# Mutating an antibody Fv against archaeal ribosomal protein uL29

An arginine projects from a helix of the archaeal large ribosomal subunit protein uL29, offering a binder both a charged tip and a long aliphatic stem. Beside it lies a strip of hydrophobic side chains with more charged residues around its edges. Our binder is an antibody Fv, with a heavy chain (HC) and a light chain (LC).

Target sequence: MSLLKANEIRRMTPEERERKLKELRDELMHERGVAAMGGAPVSPGRFRSLRTEIARILTVMAEEED

Starting Fv: VH: QVQLQQSGPRLVRPSQTLSLTCAISGDSISMDVYFWSWIRQSPSRGLEWLGRTLPFVRGFNDYAVSVKSRITVNPDTSRNQFTLQLNSVTPEDTALYYCARTQGFGYSTDFHYWGQGTLVTVSS VL: QSALTQPASVSGSPGQSITISCTGTSSDIGRYNKVSWYQQHPDKAPKVLLYDVSKRPSGVSSRFSGSKSGNTASLTISGLQAEDQADYHCSSALSFRTIVFGGGTKLTVL

The two are predicted to dock like this:
């Protein structure tokens, strides 16, 4: 699954970006919870992908407010 | 269960730098997508949002226009804390300083978590 | 600098309802649905009562409700009780990057 790209994020409304942030953040918390309970991570790269996509959305939102 | 514990000096001389620390327990500041803010309160100005940091994204800081030239907010992820530095203080910077965190993200203003407050007096 | 205007004080009697207004502009309250309200007792940190205009955190009484019309947000406290005597603050997003508070309202319960 390819990561969400900056141009795709720029085409989203502010409401769509907030919804996507919540979705990605909820996935991040789920992955943290599974690992903390001694379960194996679903994918070693999934944490990194989530962090990258969240950071991209926040960066686009900050740039567009400038 | 998240708790914010403040520390720092309560008296600062004019022209010096005000420095405060907010230590976090019950969560990691680097492992989640939260903005961590400094807010101050005085009788003349009420609550005043000063700035924030997002440790999740390196170098991501926002500052209120009124203090932008004098303020720095830095995360210290190794100690699970973040700091306020306010340069060139005057008596008008006398206030009760709070650290705080929103529960939401993006455009959120929902400060669900607050430190205990530190009254800082700027006086000679 | 407060960009949001609140009345300096309001009062009411036990059992009554009161409303506190928070007026901004089309650039903050009028633009975003990101208004929060805080209750602050003397010598205590503020405590969030409402966020996103009308949402209540877990543990906050349903006597507290919120609404927004145009550039004005409102906090309504029904069934006023003595412990509701406190300062009340509103906040809004001013932009993605910045947040603004109102000047605060002192509520006196008679």
């Amino acid at each position: 699954m390819s990561l969400l790209k900056a141009n795709e994020i720029r085409r989203m409304t502010p409401e769509e970006r907030e919804r996507k942030l919540k979705e990605l953040r909820d996935e991040l918390m789920h992955e943290r919870g599974v690992a903390a309970m001694g379960g194996a991570p679903v994918s070693p790269g999934r944490f990194r992908s989530l962090r990258t996509e969240i950071a991209r959305i926040l960066t686009v939102m900050a740039e567009e407010e400038d | 269960q998240v708790q914010l514990q403040q520390s720092g000096p309560r008296l600062v001389r004019p022209s010096q730098t005000l420095s405060l620390t907010c230590a976090i327990s019950g969560d990691s500041i680097s492992m989640d997508v939260y903005f961590w803010s400094w807010i101050r309160q005085s009788p003349s100005r009420g609550l005043e949002w000063l700035g924030r940091t997002l440790p999740f994204v390196r170098g991501f800081n926002d500052y209120a226009v009124s203090v932008k030239s004098r303020i720095t907010v830095n995360p210290d992820t190794s100690r699970n804390q973040f700091t306020l530095q306010l340069n060139s203080v005057t008596p008008e910077d006398t206030a009760l300083y709070y650290c705080a965190r929103t529960q939401g993200f993006g455009y959120s203003t929902d400060f669900h978590y607050w430190g205990q407050g530190t009254l800082v007096t700027v006086s000679s | 600098q407060s960009a949001l205007t609140q009345p300096a004080s309001v009062s009411g009697s036990p059992g009554q309802s009161i409303t506190i207004s928070c007026t901004g502009t089309s650039s903050d309250i009028g633009r975003y649905n990101k208004v929060s309200w805080y209750q602050q007792h003397p010598d205590k940190a503020p405590k969030v009562l409402l966020y996103d205009v009308s949402k209540r955190p877990s543990g906050v009484s349903s006597r507290f409700s919120g609404s927004k019309s145009g550039n004005t947000a409102s906090l309504t406290i029904s069934g006023l009780q003595a412990e509701d005597q406190a300062d009340y603050h509103c906040s809004s997003a001013l932009s993605f990057r910045t947040i603004v508070f109102g000047g605060g309202t002192k509520l006196t319960v008679l």

Every structure here is predicted, and every verdict on binding is computed from those models rather than measured. Numbering runs sequentially along each chain, without an antibody numbering scheme, and residues with no HC or LC label belong to the target.

That arginine is Arg25, and in the starting model HC Asp32, HC Val33, HC Tyr34 and HC Phe105 gather around it. HC Phe56 lies against Leu28, Arg51 and Ile54, while LC Phe96 covers Leu58, Met61, Ala62 and Glu65. Each round mutates the best design so far, the baseline, and is compared with it.

## Round 1: HC V33K and LC S95R

This pair scores far below the starting Fv, which remains the baseline. HC Val33 in CDR-H1 rests against Arg25 and Ile54, whereas LC Ser95 in CDR-L3 only grazes Glu65. The mutant cannot be placed reliably, so we have no new contacts to read. A lysine between an arginine and a hydrophobic side chain is plausibly unwelcome, but either mutation could be responsible.

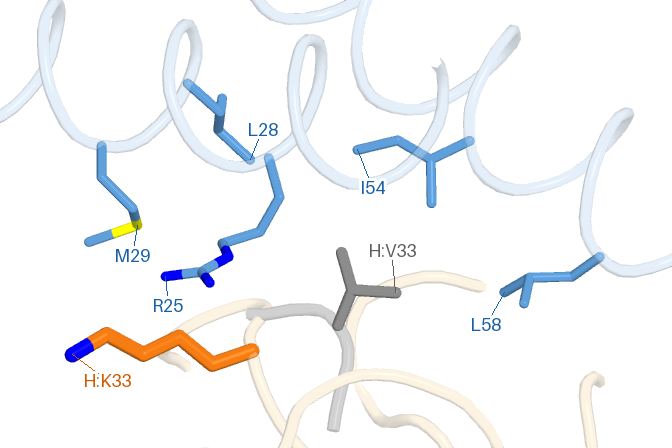
HC V33K near Arg25, Leu28, Met29, Ile54 and Leu58, with the old side chain gray, the new one orange and target residues blue. The close-ups each come from a single predicted structure, whose polar contacts are dashed; the text goes by what most predictions agree on, which may be fewer bonds.

## Round 2: HC D32S

The serine variant is predicted to bind more tightly and becomes the baseline. In CDR-H1, HC Asp32 forms salt bridges with Arg25 and Arg32 and touches Met29; serine merely brushes Arg32. Elsewhere, HC Phe105 gains contact with Ile54, and HC Tyr107 loses its hydrogen bond to Glu65. These contacts do not readily explain a gain. Perhaps the salt bridges never repay the cost of stripping water from the carboxylate.

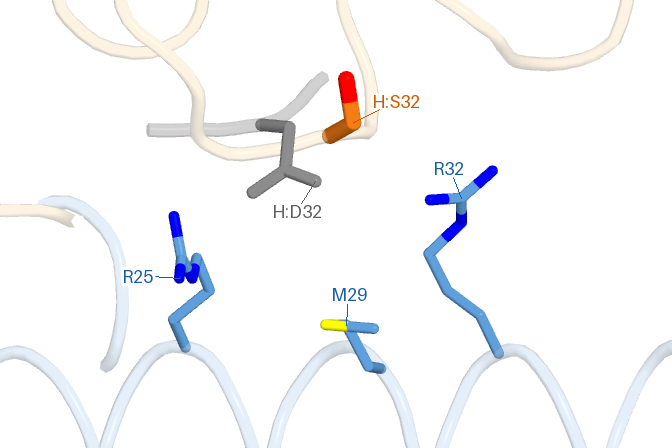
HC D32S with target Arg25, Met29 and Arg32.

## Round 3: HC D27N and HC F56W

Together these make a much poorer predicted binder, and neither is kept. HC Asp27 pairs with the charge of Arg32, but the neutral asparagine finds no lasting partner. In CDR-H2, HC Phe56 fits among Leu28, Phe47, Arg51 and Ile54, while tryptophan retains only Leu28 and Arg51. HC Phe105 also loses Leu58. The larger ring may fit badly, though its effect cannot be separated from the lost salt bridge.

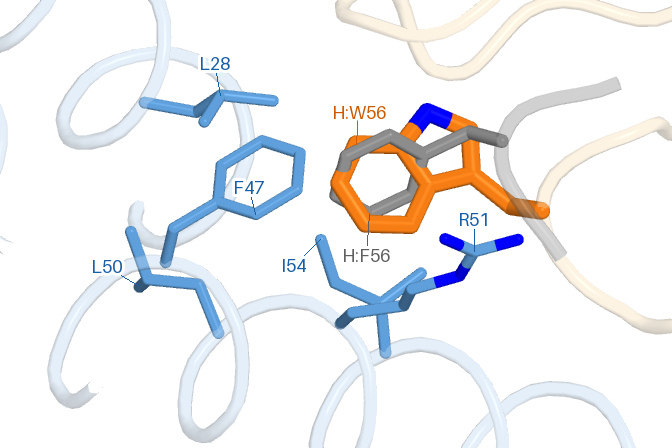
HC F56W among target Leu28, Phe47, Leu50, Arg51 and Ile54.

## Round 4: HC G104Q

Predicted binding is essentially unchanged, so the baseline keeps glycine. This CDR-H3 position only skims Arg25 with either residue. HC Phe60 picks up Thr59, but the added amide seems to find nothing useful to do.

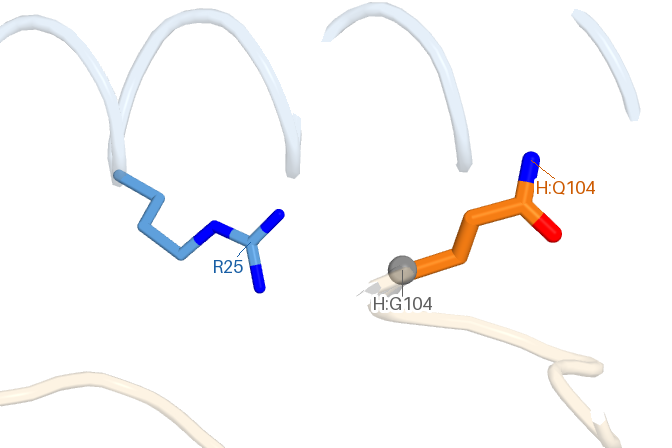
HC G104Q beside target Arg25.

## Round 5: LC S95G

The mutant scores level with the baseline and is not adopted. Serine and glycine both make only glancing contact with Glu65, which suggests that the hydroxyl contributes little to the interface.

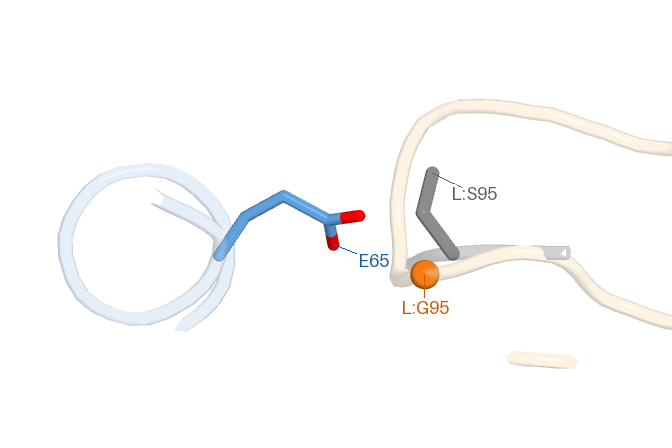
LC S95G beside target Glu65.

## Round 6: HC G104D and HC Y107L

This CDR-H3 pair is predicted to bind far more weakly and is dropped. HC Asp104 turns a marginal contact with Arg25 into a salt bridge, but Arg25 loses its backbone hydrogen bond with HC Val33 and its contact with HC Tyr34. HC Val33 does gain Leu28. Meanwhile, HC Leu107 simply leans on Glu18, where the tyrosine makes a backbone hydrogen bond to Glu18 and reaches Met61. The new charge pair apparently cannot offset the losses.

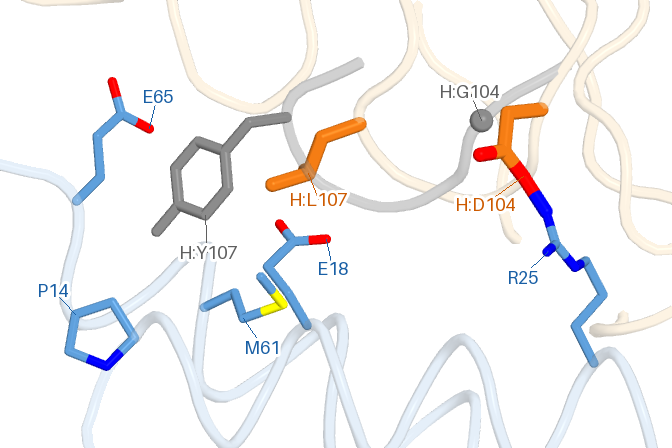
HC Y107L and HC G104D with target Pro14, Glu18, Arg25, Met61 and Glu65.

## Round 7: HC M31I and HC G104D

The result is a poorer predicted binder, and the baseline stands. HC Met31 in CDR-H1 lies along Arg32 and Phe47 and makes a backbone hydrogen bond to Arg32; isoleucine keeps only the packing against Arg32. HC Asp104 now bridges to Lys22, yet the same HC Val33 and HC Tyr34 interactions with Arg25 disappear. That repetition hints that the aspartate disturbs the arginine's surroundings, although it is never tested alone.

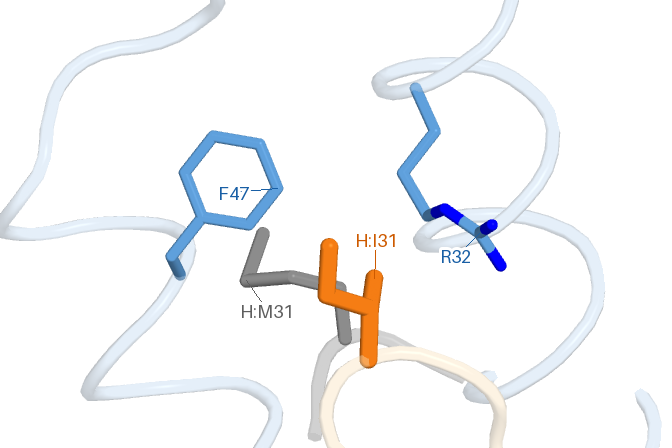
HC M31I with target Arg32 and Phe47.

## Round 8: HC Q103N and LC K34Y

This combination scores above the baseline, and both mutations carry forward. HC Asn103 in CDR-H3 preserves the glutamine's backbone hydrogen bond to Arg25. In CDR-L1, LC Tyr34 replaces the lysine's salt bridge to Glu18 with a hydrogen bond and packing against the same residue.

CDR-H3 contacts shift too: HC Phe105 gains Lys22 while leaving Ile54 and Leu58, and HC Tyr107 loses its backbone hydrogen bond to Glu18. A tyrosine may suit Glu18 by offering both a polar partner and a broad surface, but the credit belongs to the pair.

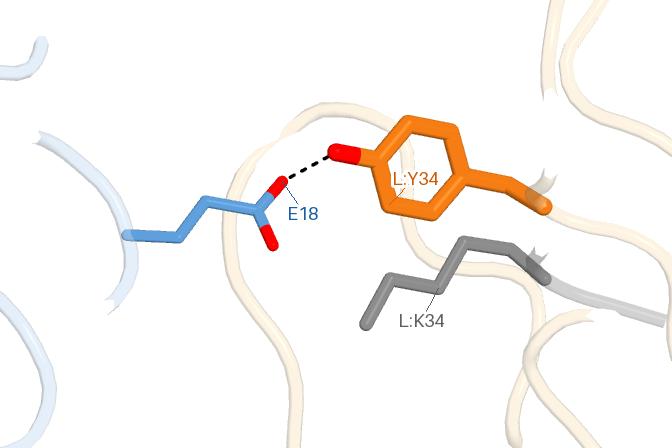
LC K34Y beside target Glu18.

## Round 9: HC S28Y and HC Y34E

Predicted binding is much weaker, so both CDR-H1 mutations are discarded. HC position 28 stays at the fringe of Arg32 with either side chain. HC Glu34 makes a salt bridge to Arg25 in place of the tyrosine's packing. HC Val33 loses Ile54 and its backbone hydrogen bond to Arg25, and HC Phe105 loses Lys22, although LC Arg97 settles against Ala62. Arg25 may be better served by a ring than by a countercharge.

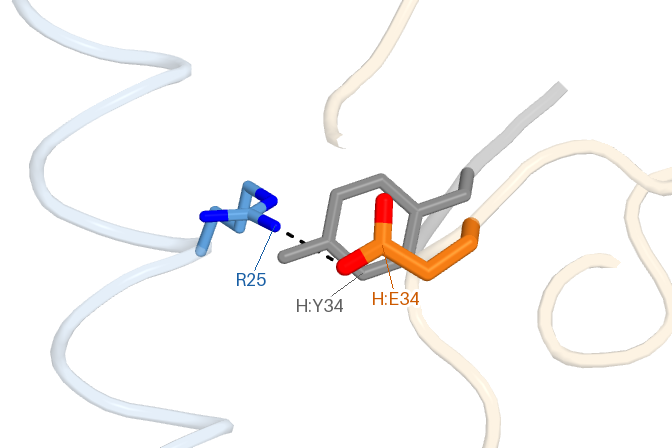
HC Y34E beside target Arg25.

## Round 10: HC Y34E and HC F56Q

The double mutant falls far below the baseline and is set aside. HC Glu34 again trades packing against Arg25 for a salt bridge. HC Gln56 still touches Arg51 but gives up the phenylalanine's backbone hydrogen bond to it, along with Leu28, Phe47 and Ile54. A flexible amide is probably a poor match for that hydrophobic patch, though both mutations may contribute.

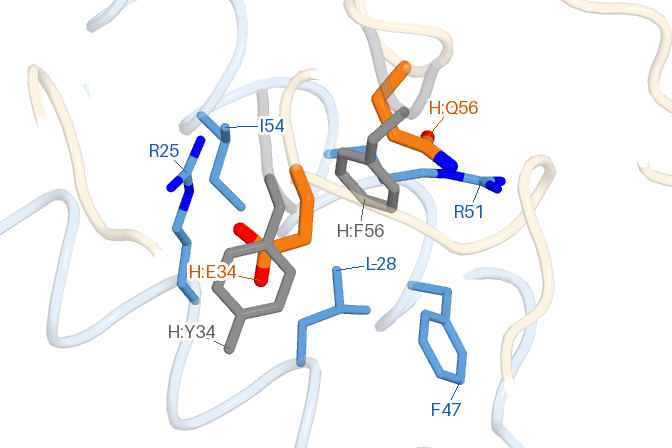
HC F56Q and HC Y34E with target Arg25, Leu28, Phe47, Arg51 and Ile54.

## Round 11: HC S28Y and LC R97T

Here we get a far poorer predicted binder, and the baseline holds. HC Tyr28, like the serine, hardly reaches Arg32. LC Arg97 in CDR-L3 has only a light contact with Ala62, and threonine has no persistent one. These small local changes do not explain so large a drop. The cause may be indirect, since HC Val33 again loses Ile54 and its backbone hydrogen bond to Arg25, while HC Val57 gains Ile54.

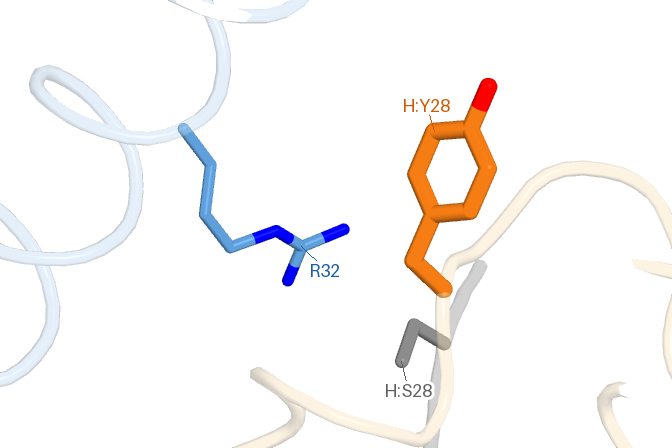
HC S28Y beside target Arg32.

## Round 12: HC M31I

Alone, on the present baseline, this mutation is predicted to bind far more weakly, so methionine stays. Isoleucine still touches Arg32 but loses the backbone hydrogen bond to it and the contact with Phe47. HC Val33 also slips off Ile54. Hydrophobicity alone seems insufficient: the shorter, beta-branched side chain probably lacks methionine's reach and may constrain the loop.

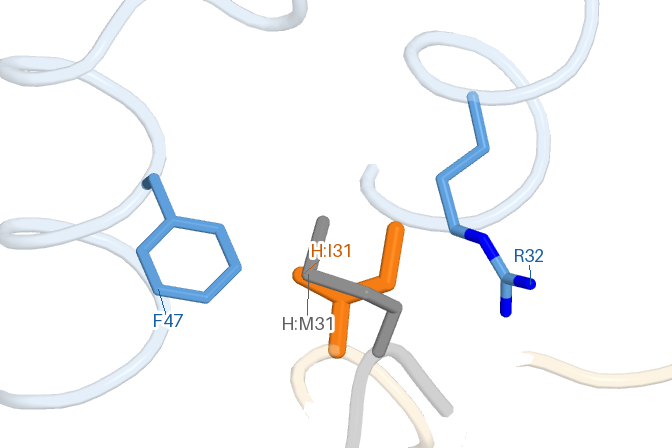
HC M31I shown against target Arg32 and Phe47.

## Round 13: HC V33Q and HC N103G

These score far below the baseline and are not retained. HC Gln33 touches Arg25 and Leu28 but lacks the valine's contact with Ile54. Both mutated positions lose their backbone hydrogen bonds to Arg25, which HC Gly103 only grazes. HC Tyr34 also leaves Arg25, and HC Phe105 leaves Lys22. A polar group near Ile54, a more flexible CDR-H3, or both could account for this loosening.

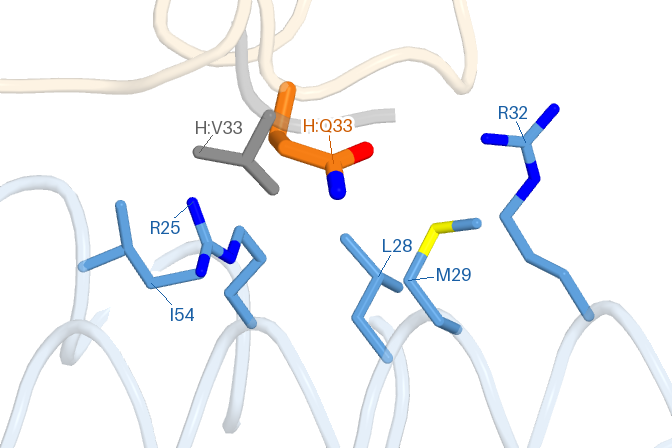
HC V33Q with target Arg25, Leu28, Met29, Arg32 and Ile54.

## Round 14: HC M31G and HC Y107H

Much weaker binding is predicted, and the baseline is unchanged. HC Gly31 keeps the backbone hydrogen bond to Arg32 but has no side chain to lay against Arg32 or Phe47. HC His107 exchanges the tyrosine's Met61 contact for packing and a hydrogen bond with Glu65. HC Phe56 gains Leu50, but HC Asp27 loses its salt bridge, and HC Val33 loses Ile54 and its hydrogen bond to Arg25. This fits a need for the methionine side chain without clearing the histidine.

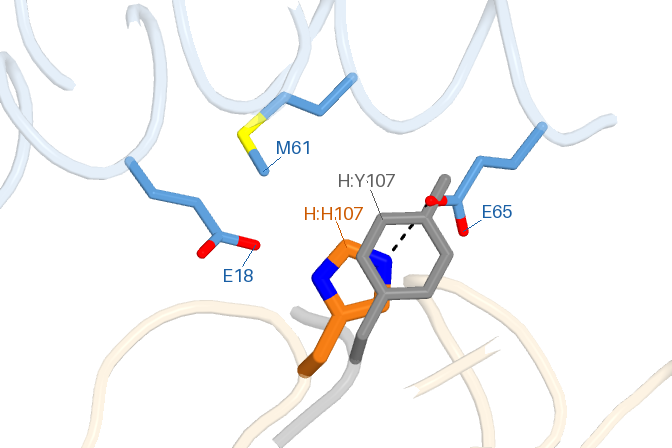
HC Y107H with target Glu18, Met61 and Glu65.

## Round 15: LC F96G

Removing this CDR-L3 ring gives a far poorer predicted binder, so phenylalanine remains. The backbone hydrogen bond to Glu65 survives, but the packing across Leu58, Met61, Ala62 and Glu65 vanishes. Heavy-chain contacts rearrange as well, with gains at Leu28 and Leu50 and losses at Arg32. The ring likely both covers hydrophobic surface and steadies the whole Fv on the target.

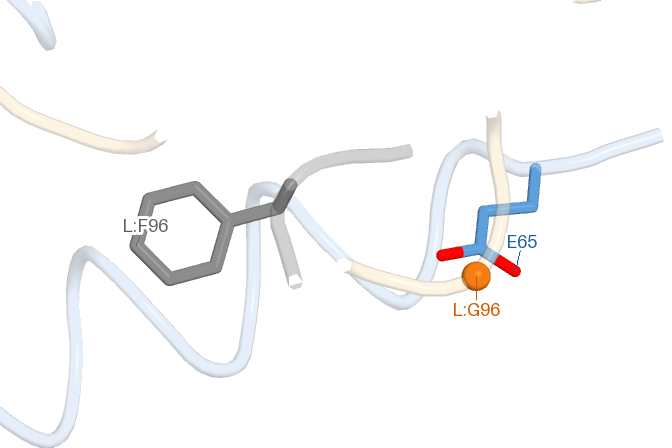
LC F96G near target Glu65, with the old binder laid onto the new pose.

## Round 16: LC S95L

Leucine scores below the baseline and is not kept. It loses even the serine's faint contact with Glu65, while LC Arg97 gains Ala62. The contacts offer little explanation. Since glycine is tolerated here, added bulk may be unsettling the loop next to LC Phe96.

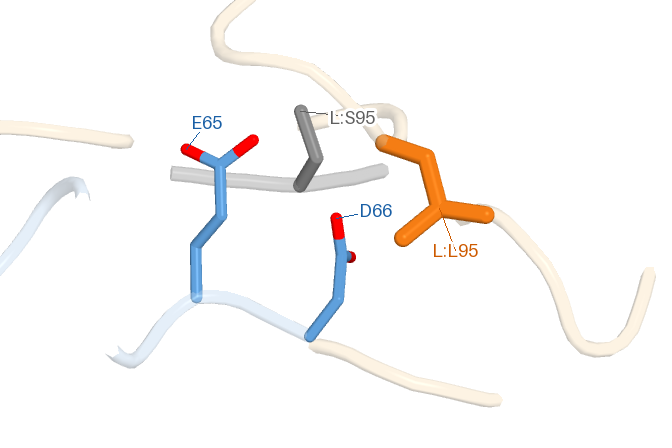
LC S95L with target Glu65 and Asp66.

## Round 17: HC V33F and HC T109P

This pair is predicted to bind more tightly and becomes the baseline. HC Phe33 keeps the valine's contacts with Arg25 and Ile54, including the backbone hydrogen bond, and extends to Leu21 and Leu58. HC Gly104 gains a backbone hydrogen bond to Arg25. Neither threonine nor proline at HC position 109 holds a contact with the target. Fuller hydrophobic packing is the appealing explanation, but proline could also help by stiffening CDR-H3.

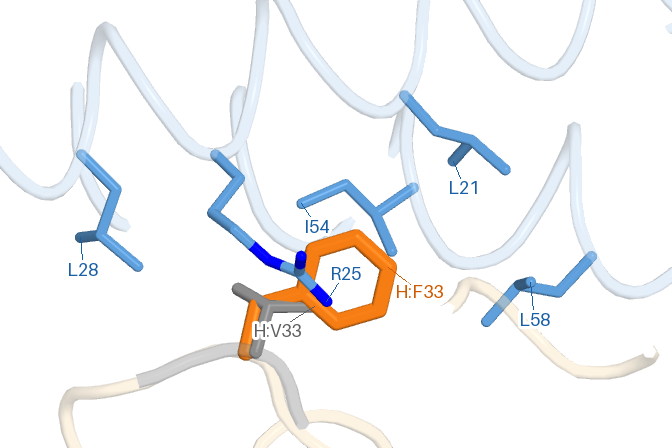
HC V33F among target Leu21, Arg25, Leu28, Ile54 and Leu58.

## The Fv with HC D32S, V33F, Q103N and T109P, and LC K34Y

The round 17 design is the best of the run and a far better predicted binder than the starting Fv, with a confidently modelled interface.

Final Fv: VH: QVQLQQSGPRLVRPSQTLSLTCAISGDSISMSFYFWSWIRQSPSRGLEWLGRTLPFVRGFNDYAVSVKSRITVNPDTSRNQFTLQLNSVTPEDTALYYCARTNGFGYSPDFHYWGQGTLVTVSS VL: QSALTQPASVSGSPGQSITISCTGTSSDIGRYNYVSWYQQHPDKAPKVLLYDVSKRPSGVSSRFSGSKSGNTASLTISGLQAEDQADYHCSSALSFRTIVFGGGTKLTVL

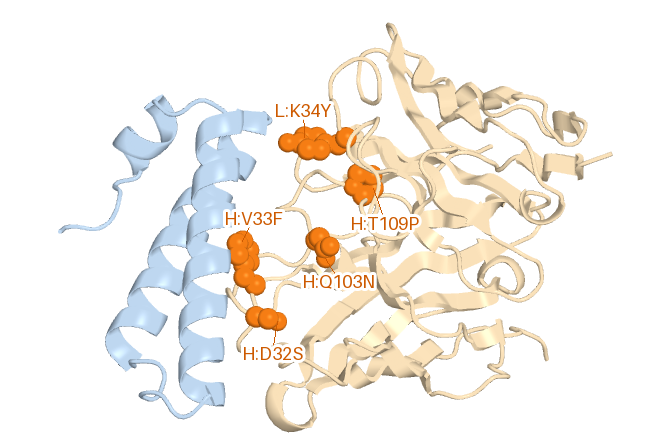
The whole final complex, with the target pale blue, the binder pale orange and side chains that differ from the start as orange spheres.

## What this target wants from a binder

The predictions favor aromatic side chains along the target's hydrophobic strip: HC Phe33 against Leu21, Ile54 and Leu58, HC Phe56 against Leu28, Phe47 and Ile54, and LC Phe96 across Leu58, Met61 and Ala62. They also favor a long, unbranched HC Met31 reaching Phe47. Single mutations support HC Met31 and LC Phe96 directly, while the case for the others rests on paired changes.

Around Arg25, the favored arrangement is packing from HC Phe33, HC Tyr34 and HC Phe105, supported by backbone hydrogen bonds, with a small neutral serine at HC position 32. Polar side chains serve at the edges, where HC Asp27 meets Arg32, LC Tyr34 meets Glu18, and HC Tyr107 and LC Tyr32 meet Glu65.

The models argue against shortening HC Met31, removing the LC Phe96 ring or adding bulk at LC position 95. Less directly, they disfavor lysine or glutamine at HC position 33, tryptophan or glutamine at HC position 56, and tyrosine at HC position 28. They also give no encouragement to adding acids around Arg25: every design that does so is a poorer predicted binder, albeit with another mutation alongside, while replacing HC Asp32 with serine improves predicted binding.